An antibody binding a small helical protein has to fit flexible loops against a surface where greasy and charged groups lie side by side. Covering the nonpolar groups can pay, but stripping water from a polar group costs energy unless it finds a new partner. The target here was an RxLR effector protein from Phytophthora megakarya, possibly a single domain of it, and the binder was an antibody Fv. All structures and outcomes below were computed, and none was measured.

Target sequence: MIGKTNPVSDFSMITLGMMLKDVQFKQKMFKIWDKVPLPEIMHKLGASNLKDKKVAEMVTEYVQRLNRQTP

Starting design: VH: EVQLVESGAEVKKPGASVKVSCKASGYNFTRSLLHWVRQAPGQRLEWMGWIDPKTGYAKYSQKFQDRVTITRDTSASTAYMELSSLRSEDTAIYYCARAKWVRVNTETGHARYALDYWGQGTLVTVSS VL: QSALTQPASVSGSPGQSITISCTGTSSDDGEGNSVSWFQQHPGKAPKLMLYDVSKRPSGVSSRFSGSKSGNTASLTISGLQAEDEADYYCSSTDQYATAVFGGGTKLTVL

The predicted pose of the binder on its target:
Amino acid sequence: MIGKTNPVSDFSMITLGMMLKDVQFKQKMFKIWDKVPLPEIMHKLGASNLKDKKVAEMVTEYVQRLNRQTP
Amino acid sequence: EVQLVESGAEVKKPGASVKVSCKASGYNFTRSLLHWVRQAPGQRLEWMGWIDPKTGYAKYSQKFQDRVTITRDTSASTAYMELSSLRSEDTAIYYCARAKWVRVNTETGHARYALDYWGQGTLVTVSS
Amino acid sequence: QSALTQPASVSGSPGQSITISCTGTSSDDGEGNSVSWFQQHPGKAPKLMLYDVSKRPSGVSSRFSGSKSGNTASLTISGLQAEDEADYYCSSTDQYATAVFGGGTKLTVL
């Protein structure tokens, strides 16, 4: 029941936990995140998730992935 | 190097519209928010809105949301700000500015940005 | 949305140090924790001098430094020079990337 057919938010604690454990799942979720403005991603994650250092590092990784396509 | 080059000065009559362009170079245009900020003569900087070029989604200041439209053309690496129903108090210099990701503050859970590169400014004069 | 309060003006003599304050008025102190500072000379676009309170972009003199205490961020300019005479704005973004600017401080070098 976990995955893209699950109505659980793409920004939920469960989804984040899976992203932290599975690199391939994380990369798939980053592609989904690409359809959302970065400030809205931050808002949907919420302050409580962003206080978690592992989540904050993963978000930084996501931003760096975007920036690797810059000059 | 990062550059933001804006369109030339405009003179408009009250009730008209103006569309200012901002062409980006030296970075991946789709990967950073682009903000519009204006400054009336002798006044403070005033935020108007931003666009996410990746998605085309724009967010507007409550003050301007009824009159401003921010768009982009990714193939031209260009953002546009259109302000309608111009009044004399809309006389100002209009800047575009790129938002740099700073970090998440894990003490507060808030993401932070900084406006690191600015266009040269576009003077829009509204006179009867 | 937070408001940022700056003194309207500040002055100093060449070689002195001056400090410009930027105080948030929101109970959400997150606004003051990542303040940017801009220098603006007449007729010019703002230039980013400091971000994230104290970080200096490449090419900005080490005479410019930043700090924070509680809800107040400070820009300090040491070894004041004539060309430092300008308007200075503090700024921050909220959780939606909305930019907020202080009212600006006119620095006069006497």

H: and L: mark heavy and light chain residues, and unprefixed residues belong to the target. Numbering is sequential along each chain. Each round was compared with the parent sequence, the best design up to then, and its replacements were kept only if it improved on that parent.

## Round 1: H:Ser32 and L:Gln95

The replacements were H:serine 32 to tyrosine and L:glutamine 95 to glutamate. The serine had no steady target contact, and the glutamine grazed Pro39. Predicted affinity was essentially unchanged. H:Tyr32 packed and hydrogen-bonded with Asn67, L:Glu95 brushed Pro39 and His43, and H:Tyr27 lost Pro71. Gains and losses may have cancelled.

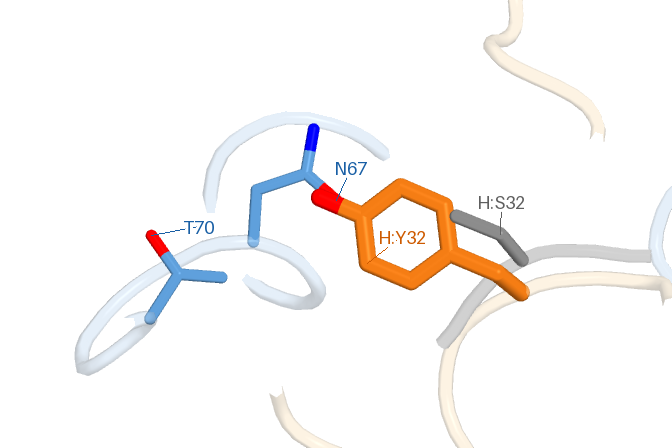
H:serine 32 to tyrosine near Asn67 and Thr70, with the old side chain gray, the new one orange and target residues blue. Only one of the repeated predictions is pictured each time, with dashes for its possible hydrogen bonds; some don't hold up in repeat predictions, and the text doesn't count them.

## Round 2: H:Gly109

H:glycine 109 to phenylalanine altered a CDR-H3 residue lying lightly against Ala47, Leu50 and Lys51. The calculation strongly disfavored it, and no reliable binding pose emerged. Probably the ring had no room, or the loop needed a backbone shape that glycine adopts most easily.

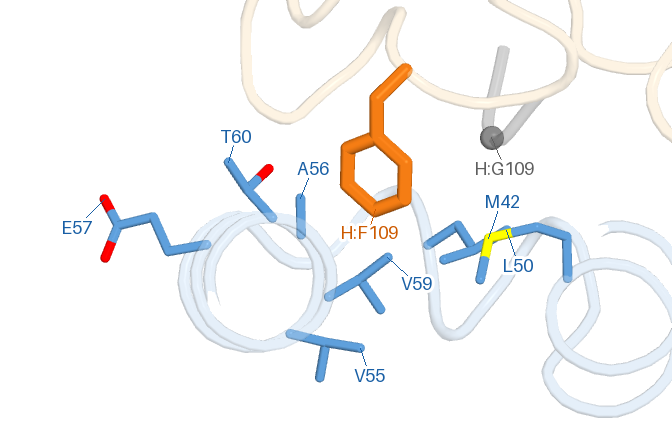
H:glycine 109 to phenylalanine, overlaid on the parent's pose, near Met42, Leu50, Ala56 and Val59.

## Round 3: H:Arg31, H:Tyr57 and H:Gly109

This round combined H:arginine 31 to lysine, H:tyrosine 57 to phenylalanine and H:glycine 109 to glutamate. The arginine packed on Leu66 and Thr70 and hydrogen-bonded to Gln69, the tyrosine covered Pro37, and the glycine skimmed Ala47, Leu50 and Lys51. Predicted affinity fell sharply, leaving no dependable pose. Given round 2, losing the glycine was the likeliest cause.

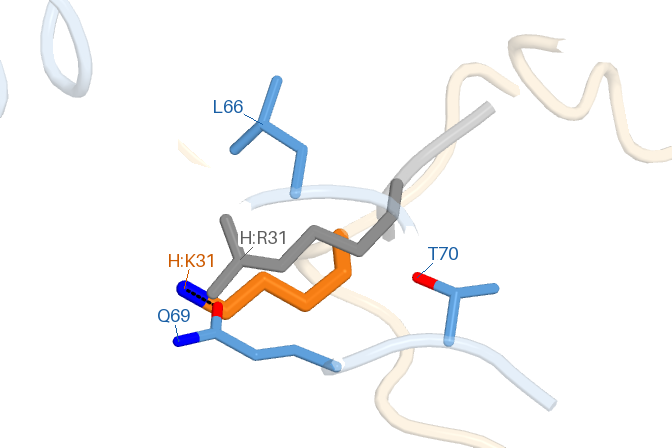
H:arginine 31 to lysine beside Leu66, Gln69 and Thr70.

## Round 4: H:Trp101 and H:Thr106

H:tryptophan 101 to tyrosine was paired with H:threonine 106 to arginine. The tryptophan lay on a hydrophobic patch of Leu38, Met42, Val59 and Val63, and the threonine on Lys51. The pair was predicted to destabilize the complex. H:Tyr101 no longer reached Val59, H:Arg106 moved to Lys53 and Ala56, H:Val104 lost Ala56, and H:Tyr27 lost Pro71. A hydroxyl on a greasy patch or a positive charge among lysines could each have been costly.

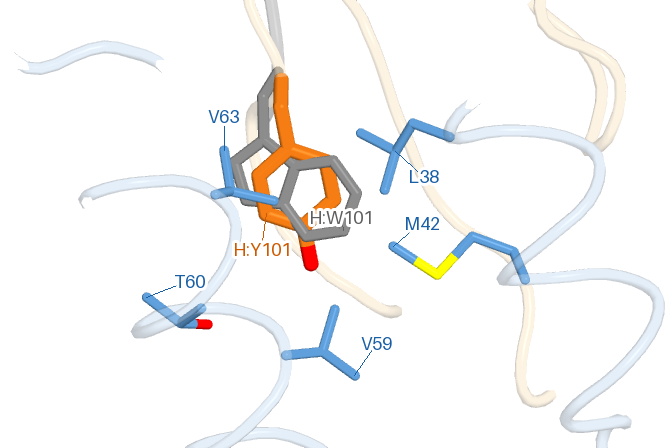
H:tryptophan 101 to tyrosine with Leu38, Met42, Val59 and Val63.

## Round 5: H:Arg31, H:Tyr113 and L:Tyr96

H:arginine 31 to lysine returned, alongside H:tyrosine 113 to valine and L:tyrosine 96 to tryptophan. The arginine met Leu66, Gln69 and Thr70; H:Tyr113 grazed Leu38, Pro39 and Met42; and L:Tyr96 packed and hydrogen-bonded with His43. The set was heavily disfavored by the calculation. Without a trustworthy pose, contacts could not explain why.

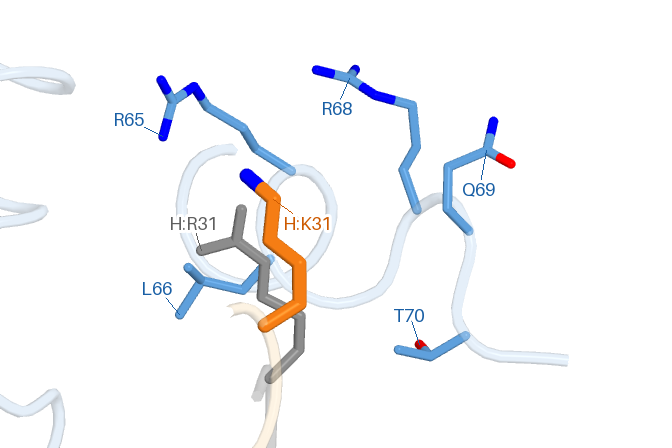
H:arginine 31 to lysine near Arg65, Leu66, Arg68 and Gln69.

## Round 6: H:Val104, H:Thr106 and L:Tyr96

The replacements were H:valine 104 to isoleucine, H:threonine 106 to proline and L:tyrosine 96 to phenylalanine. The valine rested on Leu50 and Ala56, the threonine on Lys51, and the tyrosine on His43. Predicted affinity decreased greatly, and the pose became uncertain. Proline restricts the backbone and may have distorted CDR-H3, although it was not tested alone.

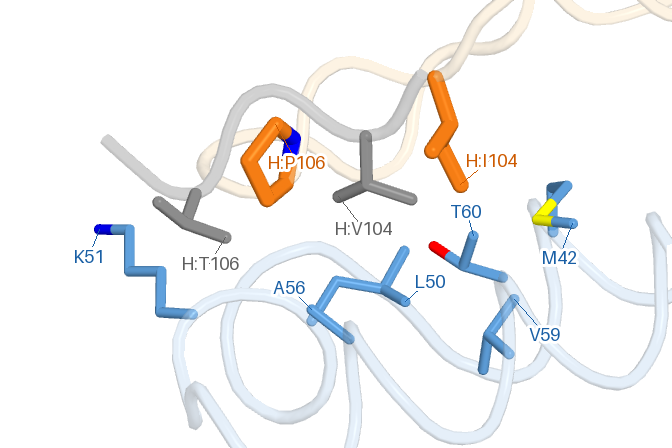
H:valine 104 to isoleucine and H:threonine 106 to proline near Leu50, Lys51 and Ala56.

## Round 7: H:Ser32, H:Trp101 and H:His110

H:serine 32 to tyrosine was joined by H:tryptophan 101 to phenylalanine and H:histidine 110 to serine. The serine lacked a steady partner, the tryptophan covered Leu38, Met42, Val59 and Val63, and the histidine brushed Ala47. The trio was predicted to stabilize the complex and became the parent sequence.

H:Phe101 kept Leu38 and Val63, while H:Val104 gained Val59. H:Tyr32 grazed Asn67, H:Ser110 grazed Leu50, and H:Tyr27 lost Pro71. A smaller, wholly nonpolar ring may have let the loop settle more snugly, but the credit could not be divided.

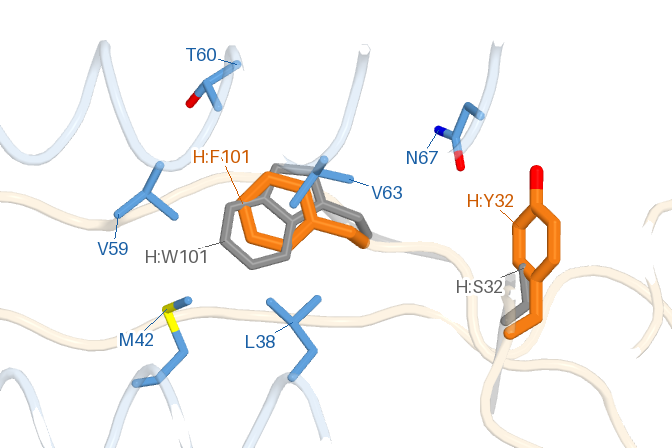
H:tryptophan 101 to phenylalanine and H:serine 32 to tyrosine with Leu38, Val59, Val63 and Asn67.

## Round 8: H:Leu33

H:leucine 33 to threonine shortened a side chain that packed on Pro39. The calculation was indifferent to it. Threonine still met Pro39, suggesting that a modest side chain sufficed.

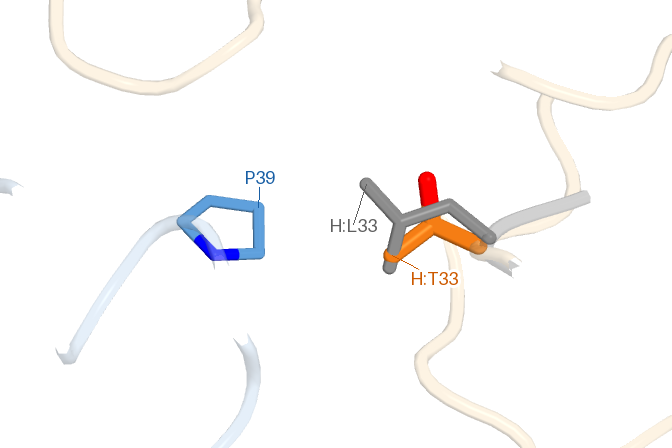
H:leucine 33 to threonine beside Pro39.

## Round 9: H:Leu33, H:Thr55 and H:Ala111

This round made H:leucine 33 to glycine, H:threonine 55 to tryptophan and H:alanine 111 to leucine. The original residues touched Pro39, the Lys35–Val36 pair and Met42, respectively. Severe destabilization was predicted, with no credible pose. Glycine could have left a gap, and either larger residue could have crowded the target.

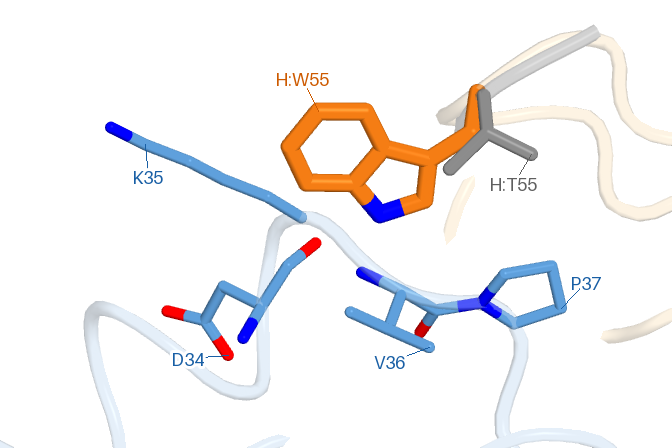
H:threonine 55 to tryptophan, overlaid on the parent's pose, near Asp34, Lys35, Val36 and Pro37.

## Round 10: H:Tyr113 and L:Tyr96

H:tyrosine 113 to arginine accompanied L:tyrosine 96 to glycine. The first ring skimmed Leu38, Pro39 and Met42, and the second packed on His43. Predicted affinity held about level. H:Arg113 brushed Pro39 and Met42, and L:Gly96 only grazed Pro39. Neither ring therefore seemed essential in this parent.

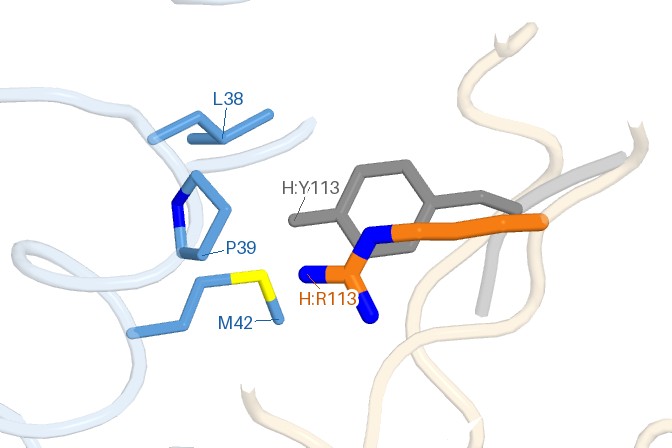
H:tyrosine 113 to arginine near Leu38, Pro39 and Met42.

## Round 11: H:Thr55 and L:Gln95

Here H:threonine 55 to leucine came with L:glutamine 95 to tryptophan. The threonine lay against Lys35 and Val36, and the glutamine just reached Pro39. The calculation neither favored nor disfavored the pair.

H:Leu55 added Pro37, L:Trp95 packed on His43, and hydrogen bonds appeared from H:Arg31 to the Gln69 backbone and from L:Tyr96 to Glu40. However, H:Lys54 lost both Asp34 and its hydrogen bond to the Val36 backbone, which perhaps offset these gains.

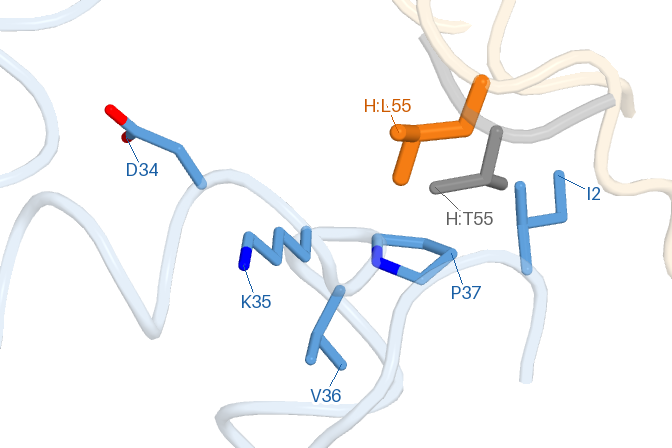
H:threonine 55 to leucine with Asp34, Lys35, Val36 and Pro37.

## Round 12: H:Trp50 and H:Gly109

H:tryptophan 50 to isoleucine was combined with H:glycine 109 to glutamate. The tryptophan spanned Pro37 and Pro39, while the glycine lay lightly along Gly46, Ala47, Leu50 and Lys51. Predicted affinity dropped steeply, and no pose was convincing. Aromatic faces pack well against prolines, so losing one may have hurt, but losing the glycine could have been enough.

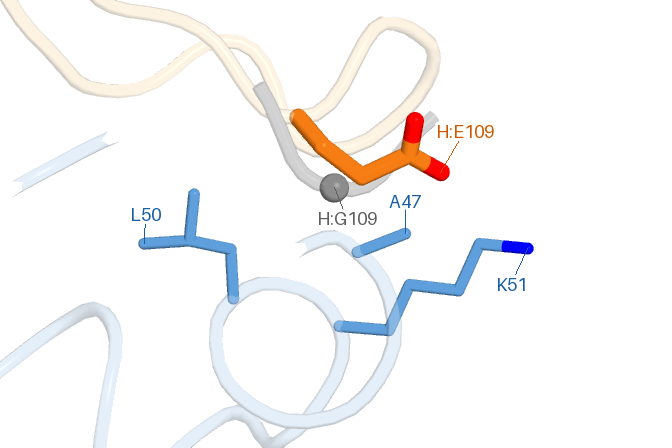
H:glycine 109 to glutamate near Ala47, Leu50 and Lys51.

## Round 13: H:Phe101 and H:Glu107

The replacements were H:phenylalanine 101 to tyrosine and H:glutamate 107 to alanine. The ring contacted Leu38 and Val63, and the glutamate grazed Lys51. The calculation strongly disfavored this variant and could not place it reliably. As in round 4, the hydroxyl may have suited the patch poorly; an attraction to Lys51 may also have been lost.

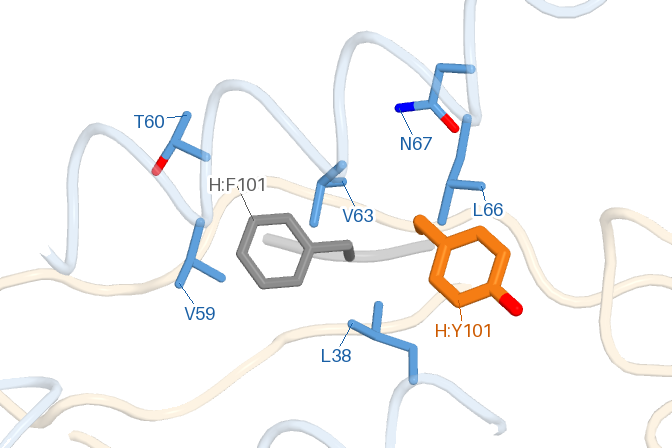
H:phenylalanine 101 to tyrosine near Leu38, Val59, Thr60 and Val63.

## Round 14: H:Val104 and H:Thr108

H:valine 104 to isoleucine was tried with H:threonine 108 to isoleucine. The valine packed on Leu50, Ala56 and Val59, and the threonine brushed Ala47 and Lys51. Predicted affinity increased, and both replacements entered the parent sequence.

H:Ile104 kept the valine's partners and added Met42, whereas H:Ile108 remained peripheral. One extra carbon plausibly filled the hydrophobic patch better, though neither replacement was isolated. The result also suggested that isoleucine had not been the problem in round 6.

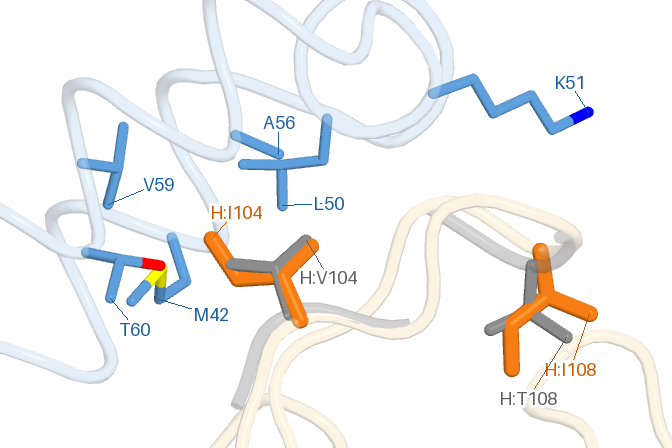
H:valine 104 to isoleucine and H:threonine 108 to isoleucine with Met42, Leu50, Lys51, Ala56 and Val59.

## Round 15: H:Phe101 and H:Ile108

H:phenylalanine 101 to glutamine was paired with H:isoleucine 108 to valine. The ring now sat on Met42 and Val63, and the isoleucine skimmed Ala47 and Lys51. The pair was predicted to destabilize the complex greatly, and no firm pose remained. A polar amide on a hydrophobic surface seemed a likelier cause than trimming a peripheral residue.

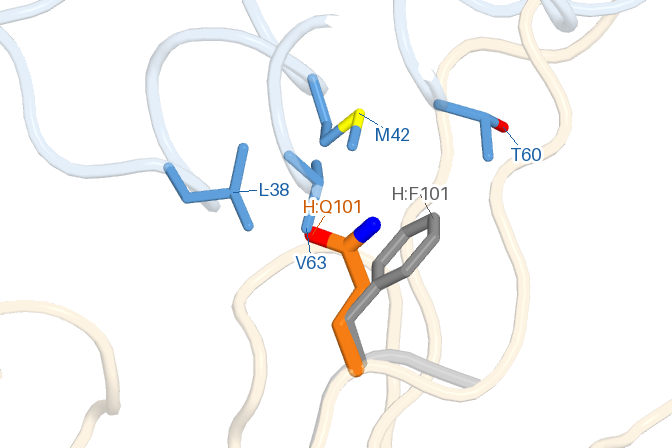
H:phenylalanine 101 to glutamine, overlaid on the parent's pose, near Leu38, Met42 and Val63.

## Round 16: H:Arg31

H:arginine 31 to glycine removed a side chain that packed on Leu66, Asn67 and Gln69 and hydrogen-bonded to the backbones of Leu66 and Gln69. The calculation favored this replacement, which was carried forward.

H:Gly31 only brushed Leu66 and Asn67, but H:Asn28 gained a hydrogen bond to the Leu66 backbone and H:Lys54 now packed on Leu66. The long, charged side chain had probably kept its neighbors away, which lysine would also be expected to do.

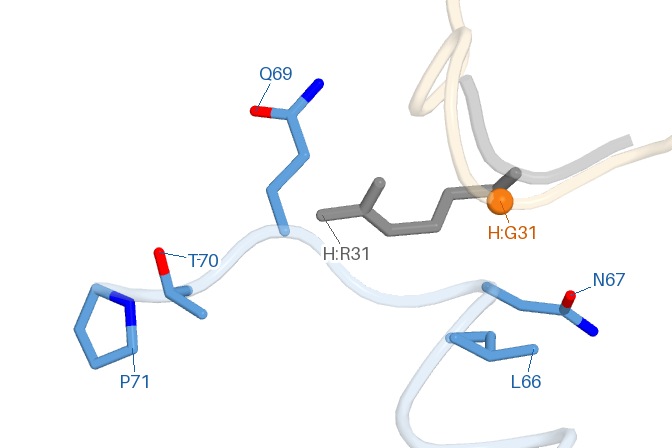
H:arginine 31 to glycine beside Leu66, Asn67 and Gln69.

## Round 17: H:Tyr57, H:Glu107 and L:Glu31

This round made H:tyrosine 57 to lysine, H:glutamate 107 to aspartate and L:glutamate 31 to proline. The tyrosine covered Pro37, H:Glu107 grazed Lys51, and L:Glu31 had no steady target contact. Predicted affinity stayed about the same, as did all three sets of contacts. Lysine's hydrocarbon stem presumably stood in for the ring, and aspartate preserved the negative charge.

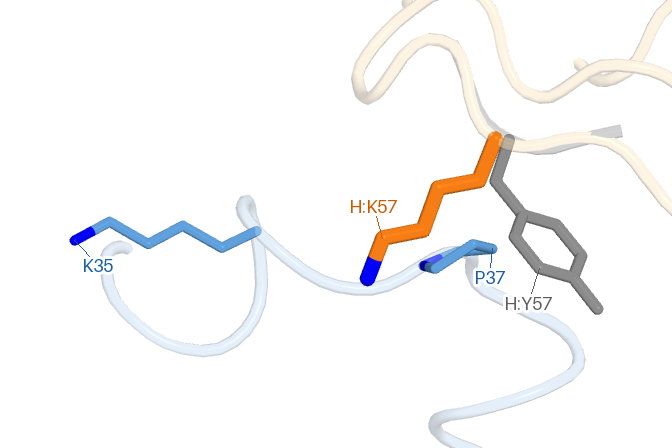
H:tyrosine 57 to lysine near Lys35 and Pro37.

## The resulting design

The best design came from round 16 and carried H:Gly31, H:Tyr32, H:Phe101, H:Ile104, H:Ile108 and H:Ser110. Its predicted affinity was far higher than that of the starting design, and its interface was modelled with confidence.

Final sequence: VH: EVQLVESGAEVKKPGASVKVSCKASGYNFTGYLLHWVRQAPGQRLEWMGWIDPKTGYAKYSQKFQDRVTITRDTSASTAYMELSSLRSEDTAIYYCARAKFVRINTEIGSARYALDYWGQGTLVTVSS VL: QSALTQPASVSGSPGQSITISCTGTSSDDGEGNSVSWFQQHPGKAPKLMLYDVSKRPSGVSSRFSGSKSGNTASLTISGLQAEDEADYYCSSTDQYATAVFGGGTKLTVL

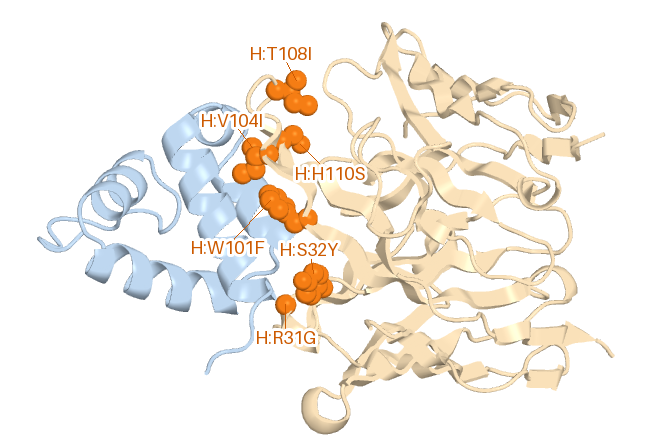
The final complex, with the target pale blue, the binder pale orange and side chains that differ from the start as orange spheres.

## What the predictions favored

At the hydrophobic patch of Met42, Leu50, Ala56, Val59 and Val63, the predictions favored nonpolar side chains of matched size: H:Phe101 and H:Ile104, with H:Ala111 beside Met42. Near Leu66 they favored glycine at H:31, apparently making room for H:Asn28 and H:Lys54.

Pro37 and Pro39 were covered by H:Trp50 and its neighbors, while H:Lys54 hydrogen-bonded to the Val36 backbone. There was latitude at H:33, H:55, H:57, H:113, L:95 and L:96, where some replacements left predicted affinity level.

The predictions argued against replacing H:Gly109, since every variant that did so fared far worse. With less certainty, because they came in combinations, they also argued against polar groups at H:101, arginine or proline at H:106, and loss of the negative charge at H:107 near Lys51.